Sequence variants of a minibinder against Acb1

The target is the anti-CBASS protein Acb1 from Acinetobacter phage Ac42.

Target sequence: MKLSDIDKGTYAAVKFDDSTLDMFQALQQIMELFNPVPRDKLHSTICFSRVKIPYIPLTEKMPIGSTHKLEVFEHNGKRALVVLLDSPYLESRHEYANILGATFDFPTYNPHVTLAYDIGAMEIPKHGVTGNPVVITHEYTEDLDLNWKP

Starting binder sequence: DDDPDSPEISELVAAYGGSRSAEVRELLSPYSLAESRRLFRTVLRRAARHGDVAALAFALDIVAVFGHAAKSGDPDQIRVSRESKRAVRDYLFQ

The predicted pose of the binder on its target:
């Protein structure tokens, strides 16, 4: 029996309402992304903790802020296209997780939605996408297997 | 309608530049497809002429409305949806 079963981490994220998903899908289509994240997989991470925490997800539909801009996150030679969010809600919920003892692998939390995980060499547009409202339906949690990646 | 700086367009952009696509859908519900397309083009020209962030946000929601309508399979709605996505793409990459 592996002791790793008792050291599982916590993942918390949000799902979006249909109007928000329609807007993100319009962006994916405008950008002509080769392998866009499917509608049912669009989300924004609150917490990816390597330590399990007693996170209680909120299930109320609510506005959480707006789009800020498009950006590229690079990791292991892959370029992901994301929409950065201006979201005091997500920042506050991330801090709630921190108060509960969550770990975080990066120095700064940047609320975002991944539109595609690998855009290759595609350049991102010169003009930003700012101010579109973002509405969630709920938060959810999952236990992390320490060998699993989001 | 064709003047991106008209008071009518300025008022619509101010009202809908921070709206959700569902609210924009309600706005467009009494418009014919041709009228909706005309409004979209005028709003996008405002965004392009002035770097108007609210106009771009409004235009993006109109594109989302056209995309939803195109799910009906109507050929004219599909064409308008494709055209609107191309137009926004062209602007974003200028």
């Amino acid at each position: 029996m592996k002791l790793s079963d008792i050291d599982k981490g916590t993942y918390a994220a949000v799902k979006f309402d249909d109007s928000t998903l329609d807007m993100f899908q319009a962006l994916q289509q405008i950008m002509e992304l080769f392998n866009p994240v499917p509608r049912d997989k669009l989300h924004s991470t609150i917490c990816f903790s390597r330590v399990k925490i007693p996170y209680i997800p909120l299930t109320e539909k609510m506005p959480i802020g707006s789009t800020h801009k498009l950006e590229v996150f690079e990791h292991n030679g892959k370029r992901a296209l994301v929409v950065l969010l201006d979201s005091p809600y997500l920042e506050s919920r991330h801090e709630y997780a921190n108060i509960l003892g969550a770990t975080f692998d990066f120095p700064t939390y940047n609320p975002h939605v991944t539109l595609a995980y690998d855009i290759g060499a595609m350049e991102i547009p010169k003009h930003g996408v700012t101010g579109n409202p973002v509405v969630i339906t709920h938060e959810y949690t999952e236990d992390l297997d320490l060998n699993w990646k989001p | 309608d064709d003047d991106p700086d008209s008071p009518e367009i300025s008022e619509l952009v101010a009202a809908y530049g921070g709206s959700r696509s569902a609210e924009v859908r309600e706005l467009l519900s009494p418009y014919s497809l041709a009228e909706s397309r005309r409004l979209f083009r005028t709003v996008l020209r405002r965004a392009a002429r002035h770097g108007d962030v609210a106009a771009l946000a409004f235009a993006l929601d109109i594109v989302a409305v056209f995309g939803h309508a195109a799910k009906s399979g109507d050929p004219d709605q599909i064409r308008v949806s494709r055209e609107s996505k191309r137009a926004v793409r062209d602007y974003l990459f200028q």

All structures and binding effects here are computed rather than measured, and may be mistaken.

The first mutant, Tyr91Leu, should leave affinity about unchanged in silico. Binder Tyr91 hydrogen-bonds to target His127 and rests against it, whereas leucine only grazes it. The hydrogen bond therefore seems dispensable, at least with a sizeable nonpolar side chain in place. The starting design remains the current lead.

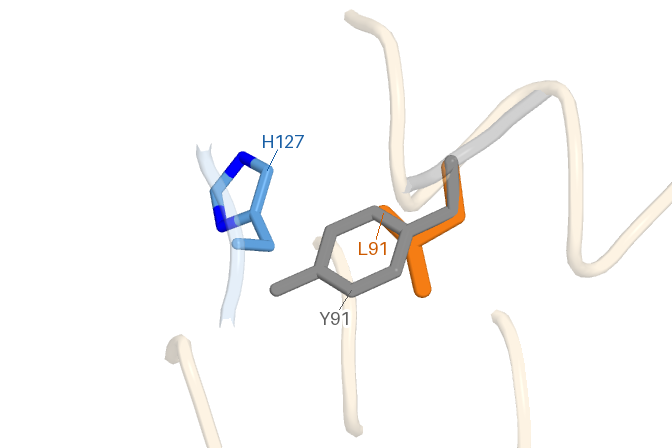
Tyr91Leu beside target His127, with the old side chain gray, the new one orange and the target blue. Dashes in these pictures mark polar contacts in a single prediction; some don't hold up in repeat predictions, and the text doesn't count them.

With Arg20Phe + Leu56Asn + Leu60Tyr, the prediction is weaker binding. Binder Phe20 lies against target Pro63, Pro133 and Val135 but gives up arginine's salt bridge to target Asp17. Binder Asn56 and Tyr60 both hydrogen-bond to the backbone of target Gly128, and position 60 loses its packing against target Met23. The new bonds may not repay the cost of taking polar groups out of water.

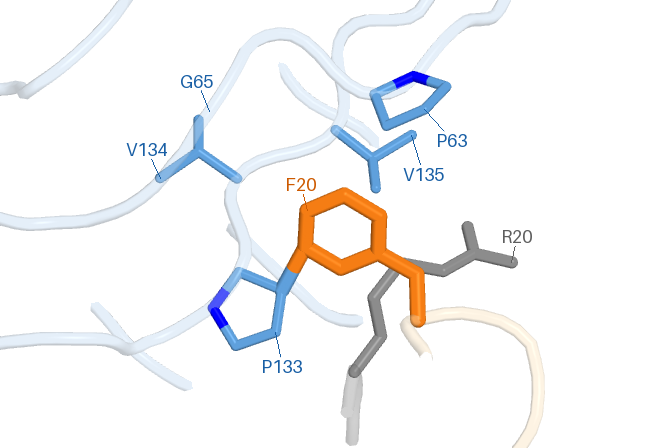
Arg20Phe near target Pro63, Pro133 and Val135, with the old binder laid onto the new pose.

Arg20Tyr + Ala64Met + Leu92Thr is expected to leave the binder holding on far less tightly. No reliable complex emerges, so only the old contacts offer clues. Binder Ala64 sits against target Asp22, where methionine may not fit, and threonine may cover target Pro125 and His127 less well than binder Leu92 does.

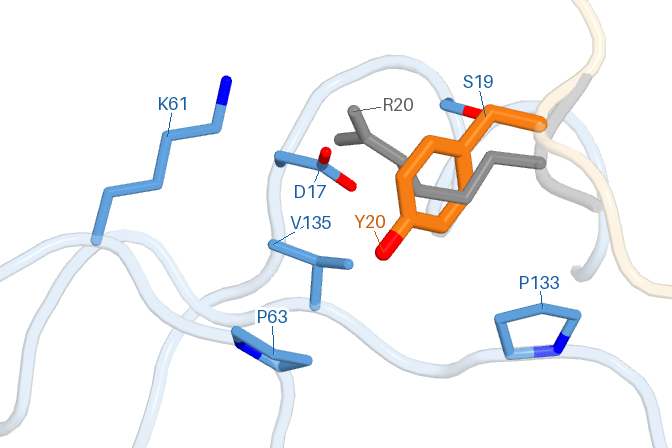
Arg20Tyr among target Asp17, Lys61, Pro133 and Val135.

Predicted binding, given Val88Asp + Leu92Trp + Phe93Tyr, drops steeply. In the current lead, these helix 5 residues cover target Ile30, Met31, Pro125 and His127. The mutant's placement is uncertain, but adding a charge, a larger ring and a hydroxyl plausibly disrupts this largely nonpolar contact.

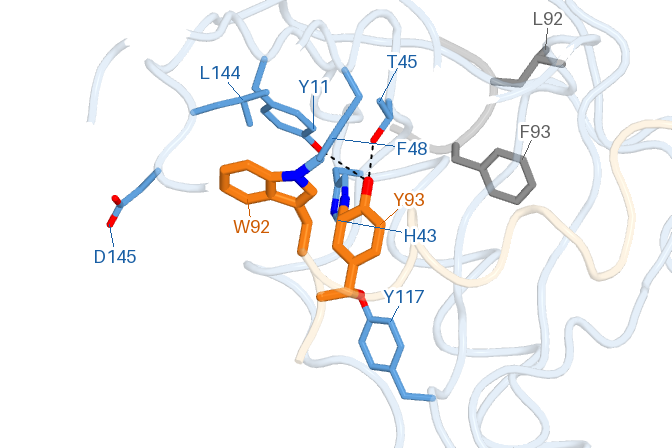
Phe93Tyr and Leu92Trp near target Tyr11, Phe48 and Tyr117, with the old binder laid onto the new pose.

If Ala64His + Tyr91Gln + Phe93Tyr goes ahead, the current lead is predicted to remain much the better binder. The original residues touch target Asp22, His127, Met31 and Pro125, and their replacements cannot be placed with confidence. Crowding at binder position 64 or extra polarity on helix 5 could each be responsible.

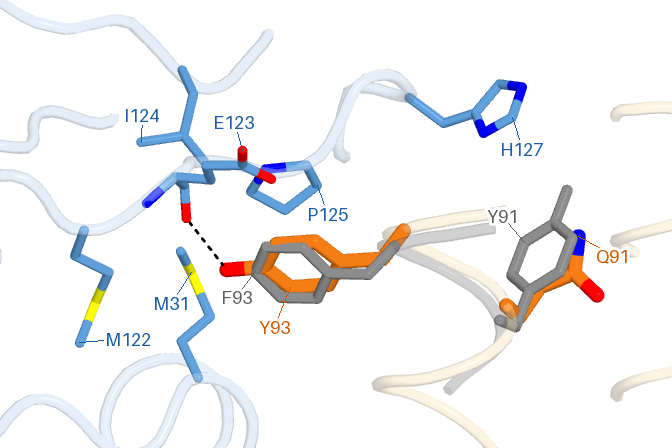
Phe93Tyr and Tyr91Gln with target Met31, Met122, Pro125 and His127.

Following Ser19Ala + Val88Thr + Gln94Ser, the target is predicted to be bound better than by the current lead. Binder Ser94 hydrogen-bonds to target His127, which glutamine only brushed. Binder Thr88 keeps valine's contact with target Ile30, Ala19 makes no lasting contact, and binder Tyr16 now reaches target Asn132 and Pro133. Anchoring the binder's tail is a plausible explanation, though no replacement is tested alone. This mutant becomes the current lead.

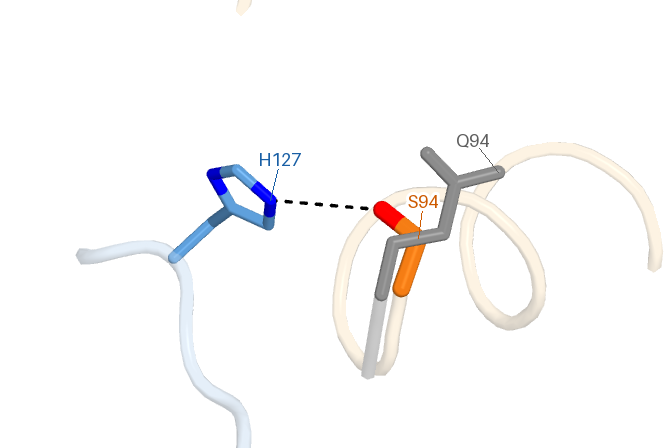
Gln94Ser beside target His127.

In silico, Ala22Asn + Arg89Lys + Leu92Trp should lower affinity sharply, and it yields no trustworthy arrangement. Binder Arg89 hydrogen-bonds to the backbone of target Ile30 and Met31 and pairs with target Glu32. Lysine keeps the charge but lacks arginine's spread of donors, while tryptophan may be too large beside target Pro125. Binder Ala22 has no stable contact to lose.

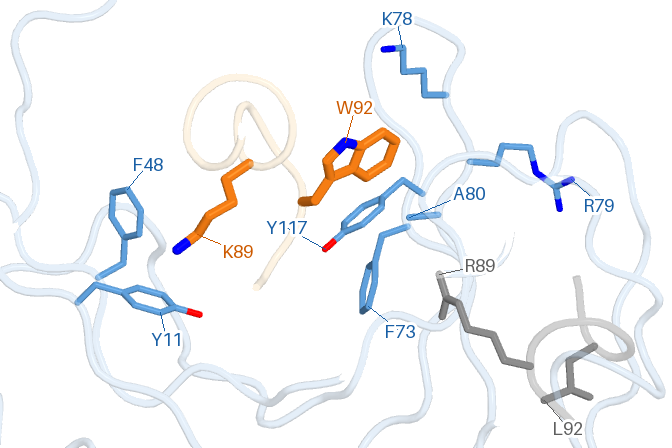
Leu92Trp and Arg89Lys near target Phe48, Phe73 and Arg79, with the old binder laid onto the new pose.

For Ser21Thr + Arg89Tyr + Leu92Val, the predicted result is much weaker binding. Binder Thr21 gains a contact with target Ser19, and binder Val92 preserves the backbone bonds to target Lys126 and His127. Binder Tyr89 still touches target Ile30 but loses arginine's hydrogen bonds and salt bridge. That loss is a likely contributor, although binder Ser94 also gives up a bond to target His127.

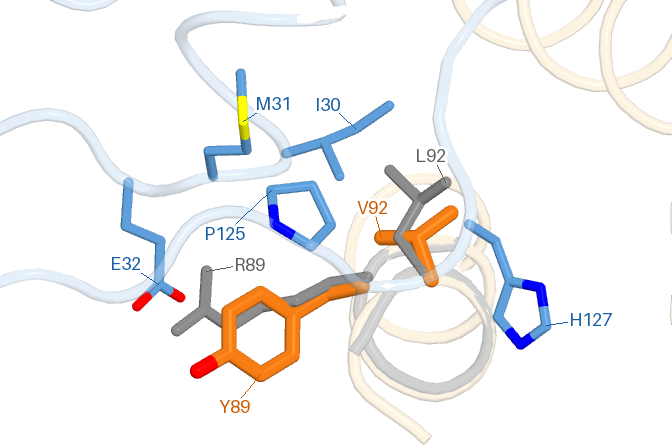
Leu92Val and Arg89Tyr with target Ile30, Met31, Glu32, Pro125 and His127.

Arg20Thr is expected to make the binder grip more tightly. In the current lead, this loop arginine merely skims target Pro133, whereas threonine settles against it. Neighbouring binder Ser21 gains a hydrogen bond to the backbone of target Ser19, although binder Tyr16 loses its contacts. A short, branched side chain may be easier to hold still here than a long, flexible one. The replacement is carried forward.

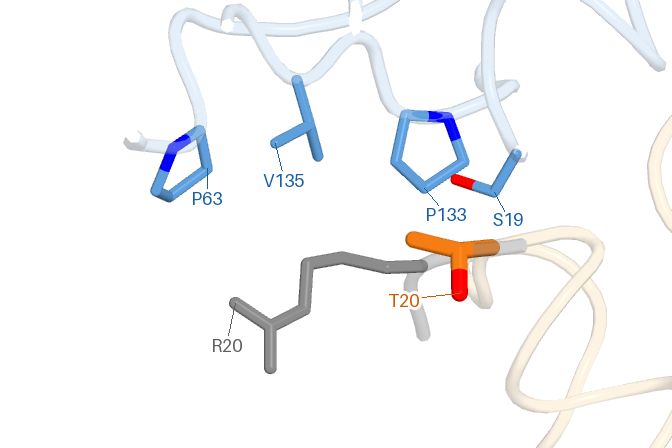
Arg20Thr among target Ser19, Pro63, Pro133 and Val135.

Modelled binding, given Ala57Ser, stays about level. This helix 4 position keeps its backbone bond to target Asn132, and the hydroxyl adds bonds to that residue and the backbone of target Thr130. These may simply substitute for bonds to water. The current lead keeps alanine.

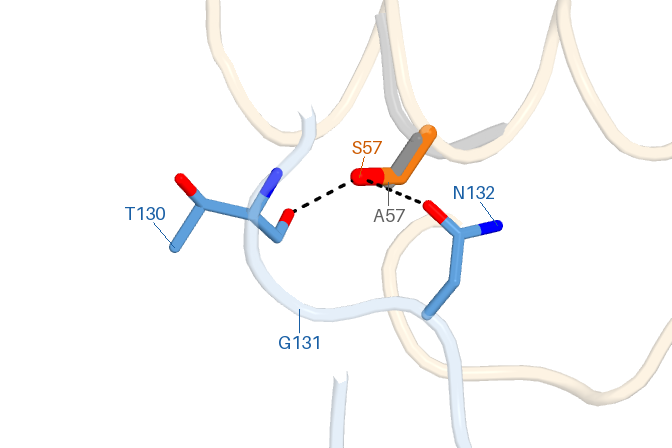
Ala57Ser with target Thr130, Gly131 and Asn132.

If Leu60Ile is made, the mutant is predicted to roughly match the current lead. Both side chains touch target Leu27, while isoleucine trades target Met23 for Val129. This nonpolar patch apparently accepts either shape, and leucine is retained.

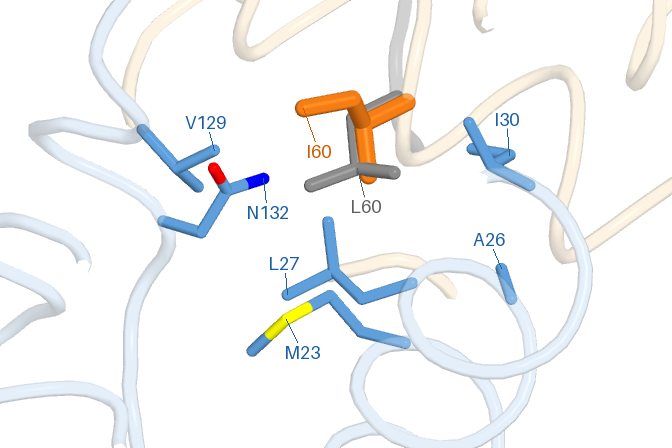
Leu60Ile among target Met23, Leu27, Ile30 and Val129.

Following Gly17Asn + Ala22His + Thr88Phe, computed binding is about as good as before, so the current lead stands. Binder Asn17 finds no steady partner, and the backbone of binder His22 bonds to target Ser19. Binder Phe88 leans on target Ile30, as valine and threonine do, which suggests latitude in size at that position.

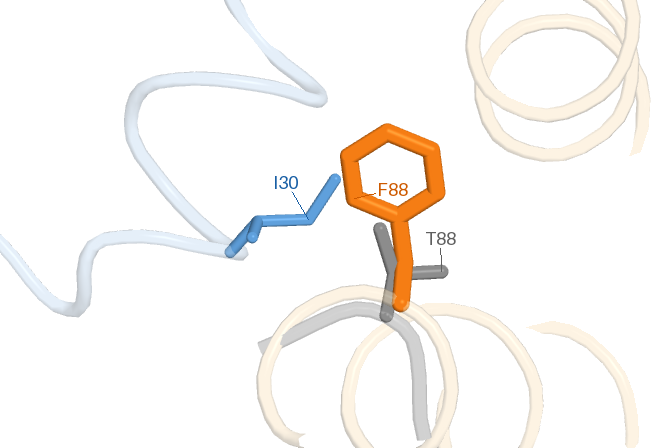
Thr88Phe beside target Ile30.

In silico, Asp52Ser + Asp61Asn + Ile78Gln should hardly alter affinity, and it is not kept. Binder positions 52 and 78 have no persistent target contact before or after. Binder Asn61 loses aspartate's hydrogen bond to target Asn132, so either that bond matters little or new bonds from binder Ser21 and Ala22 to target Ser19 compensate.

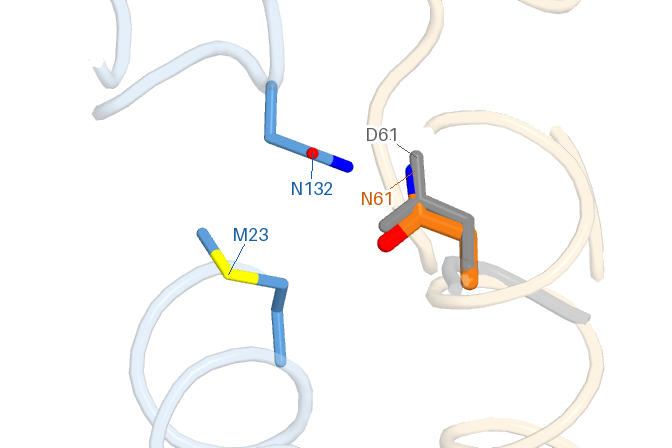
Asp61Asn with target Met23 and Asn132.

For Asp61Asn + Ser81Leu + Lys85Pro, the prediction is far weaker binding, without a dependable structure. Asp61Asn is tolerated in the previous mutant and binder Ser81 has no steady target contact, so suspicion falls on proline. It removes a lysine that hydrogen-bonds to target Gln29 and lies along Ile30, and, lacking a backbone amide hydrogen, it may distort helix 5.

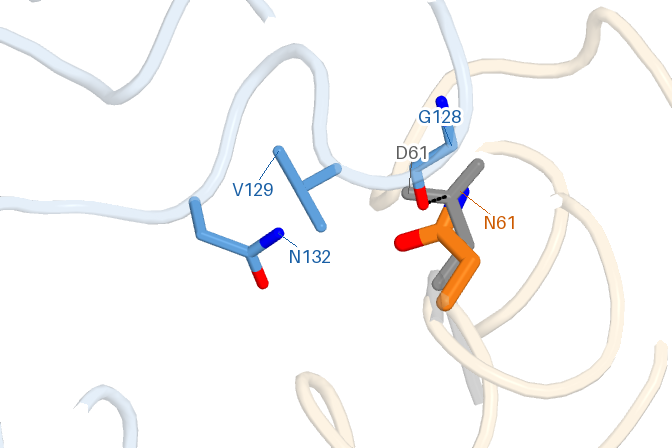
Asp61Asn near target Gly128, Val129 and Asn132, with the old binder laid onto the new pose.

Val53Asp + Asp61Gln + His68Arg is expected to tighten binding slightly. Binder Asp53 keeps valine's contact with target Thr130, while binder Gln61 exchanges the bond to target Asn132 for packing against Met23. Binder Arg68 forms a salt bridge with target Asp22, which histidine scarcely reached, but also approaches target Arg39, so repulsion may limit the benefit. All three replacements enter the current lead.

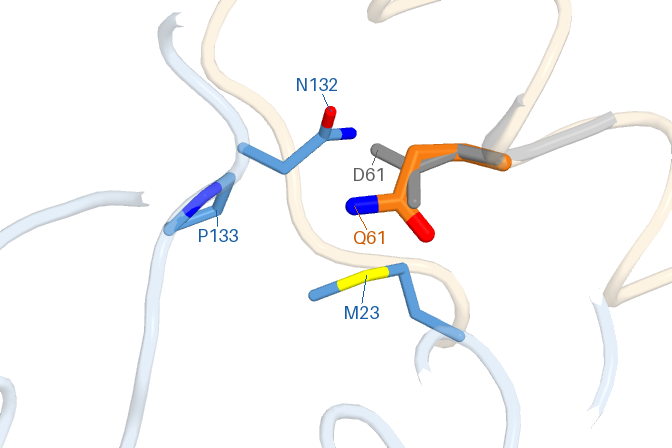
Asp61Gln with target Met23, Asn132 and Pro133.

Predicted binding, given Tyr91Ser alone, falls sharply, and the binder can no longer be placed reliably. Serine keeps a hydroxyl but removes the ring that rests on target His127. Since leucine is tolerated here in the starting design, nonpolar bulk seems to matter more than hydrogen bonding. Leucine hardly contacts the target, however, so that bulk may also support the binder's own structure.

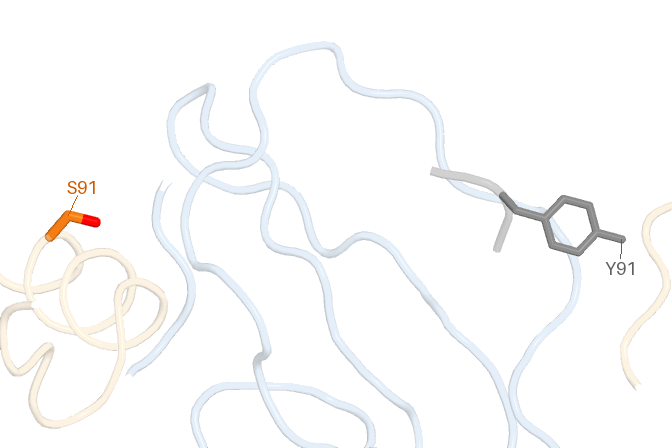
Tyr91Ser, with the old binder laid onto the new pose.

Following Thr20Leu + Ser21Asn + Arg68Trp, the target is predicted to be bound less well than by the current lead. Binder Leu20 still meets target Pro133, and binder Asn21 still engages target Ser19. Binder Trp68 loses the salt bridge to target Asp22 and finds no stable partner. That may contribute, but binder Arg25 picks up a bridge to the same aspartate, so the contacts explain the decline only partly.

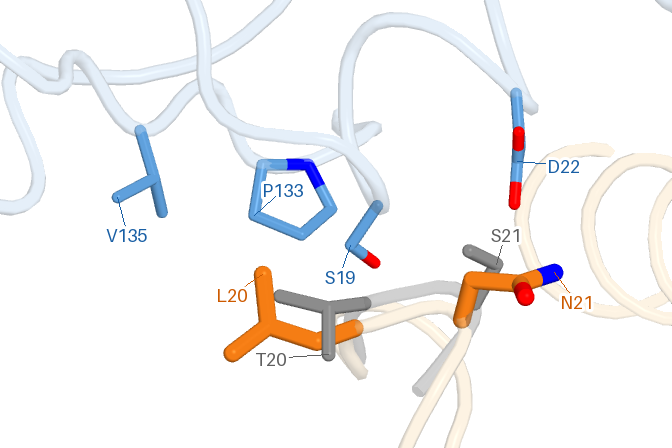
Thr20Leu and Ser21Asn with target Ser19, Asp22, Pro133 and Val135.

The best design overall carries Ser19Ala + Arg20Thr + Val53Asp + Asp61Gln + His68Arg + Val88Thr + Gln94Ser. It is predicted to bind far better than the start, with a confidently modelled interface.

Final binder sequence: DDDPDSPEISELVAAYGGATSAEVRELLSPYSLAESRRLFRTVLRRAARHGDDAALAFALQIVAVFGRAAKSGDPDQIRVSRESKRATRDYLFS

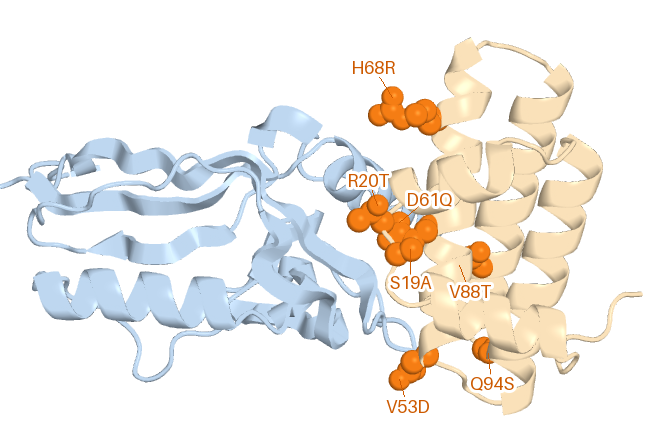
The final complex, with the target pale blue, the binder pale orange and side chains that differ from the start as orange spheres.

The predictions favor a binder whose helices 4 and 5 cover the target's nonpolar Met23, Leu27, Ile30, Met31 and Pro125. On the binder, that means leucine or isoleucine at 60, Val63, Leu92 and Phe93, with a large, mostly nonpolar side chain at 91 and an uncharged one at 88. Polar contacts surround this patch: binder Lys85 meets target Gln29, binder Arg89 holds target Glu32 and the adjacent backbone, and binder Ser94 bonds to target His127. Threonine is preferred to arginine at binder position 20, beside target Pro133, and binder Arg68 may add a little opposite target Asp22.

The predictions disfavor serine at binder position 91. Less certainly, because these replacements come only in combinations, they argue against bulk at 64, proline at 85, aspartate at 88, and replacing Arg89, Leu92 or Phe93. Extra hydrogen bonds alone, as with serine at 57, need not raise predicted affinity.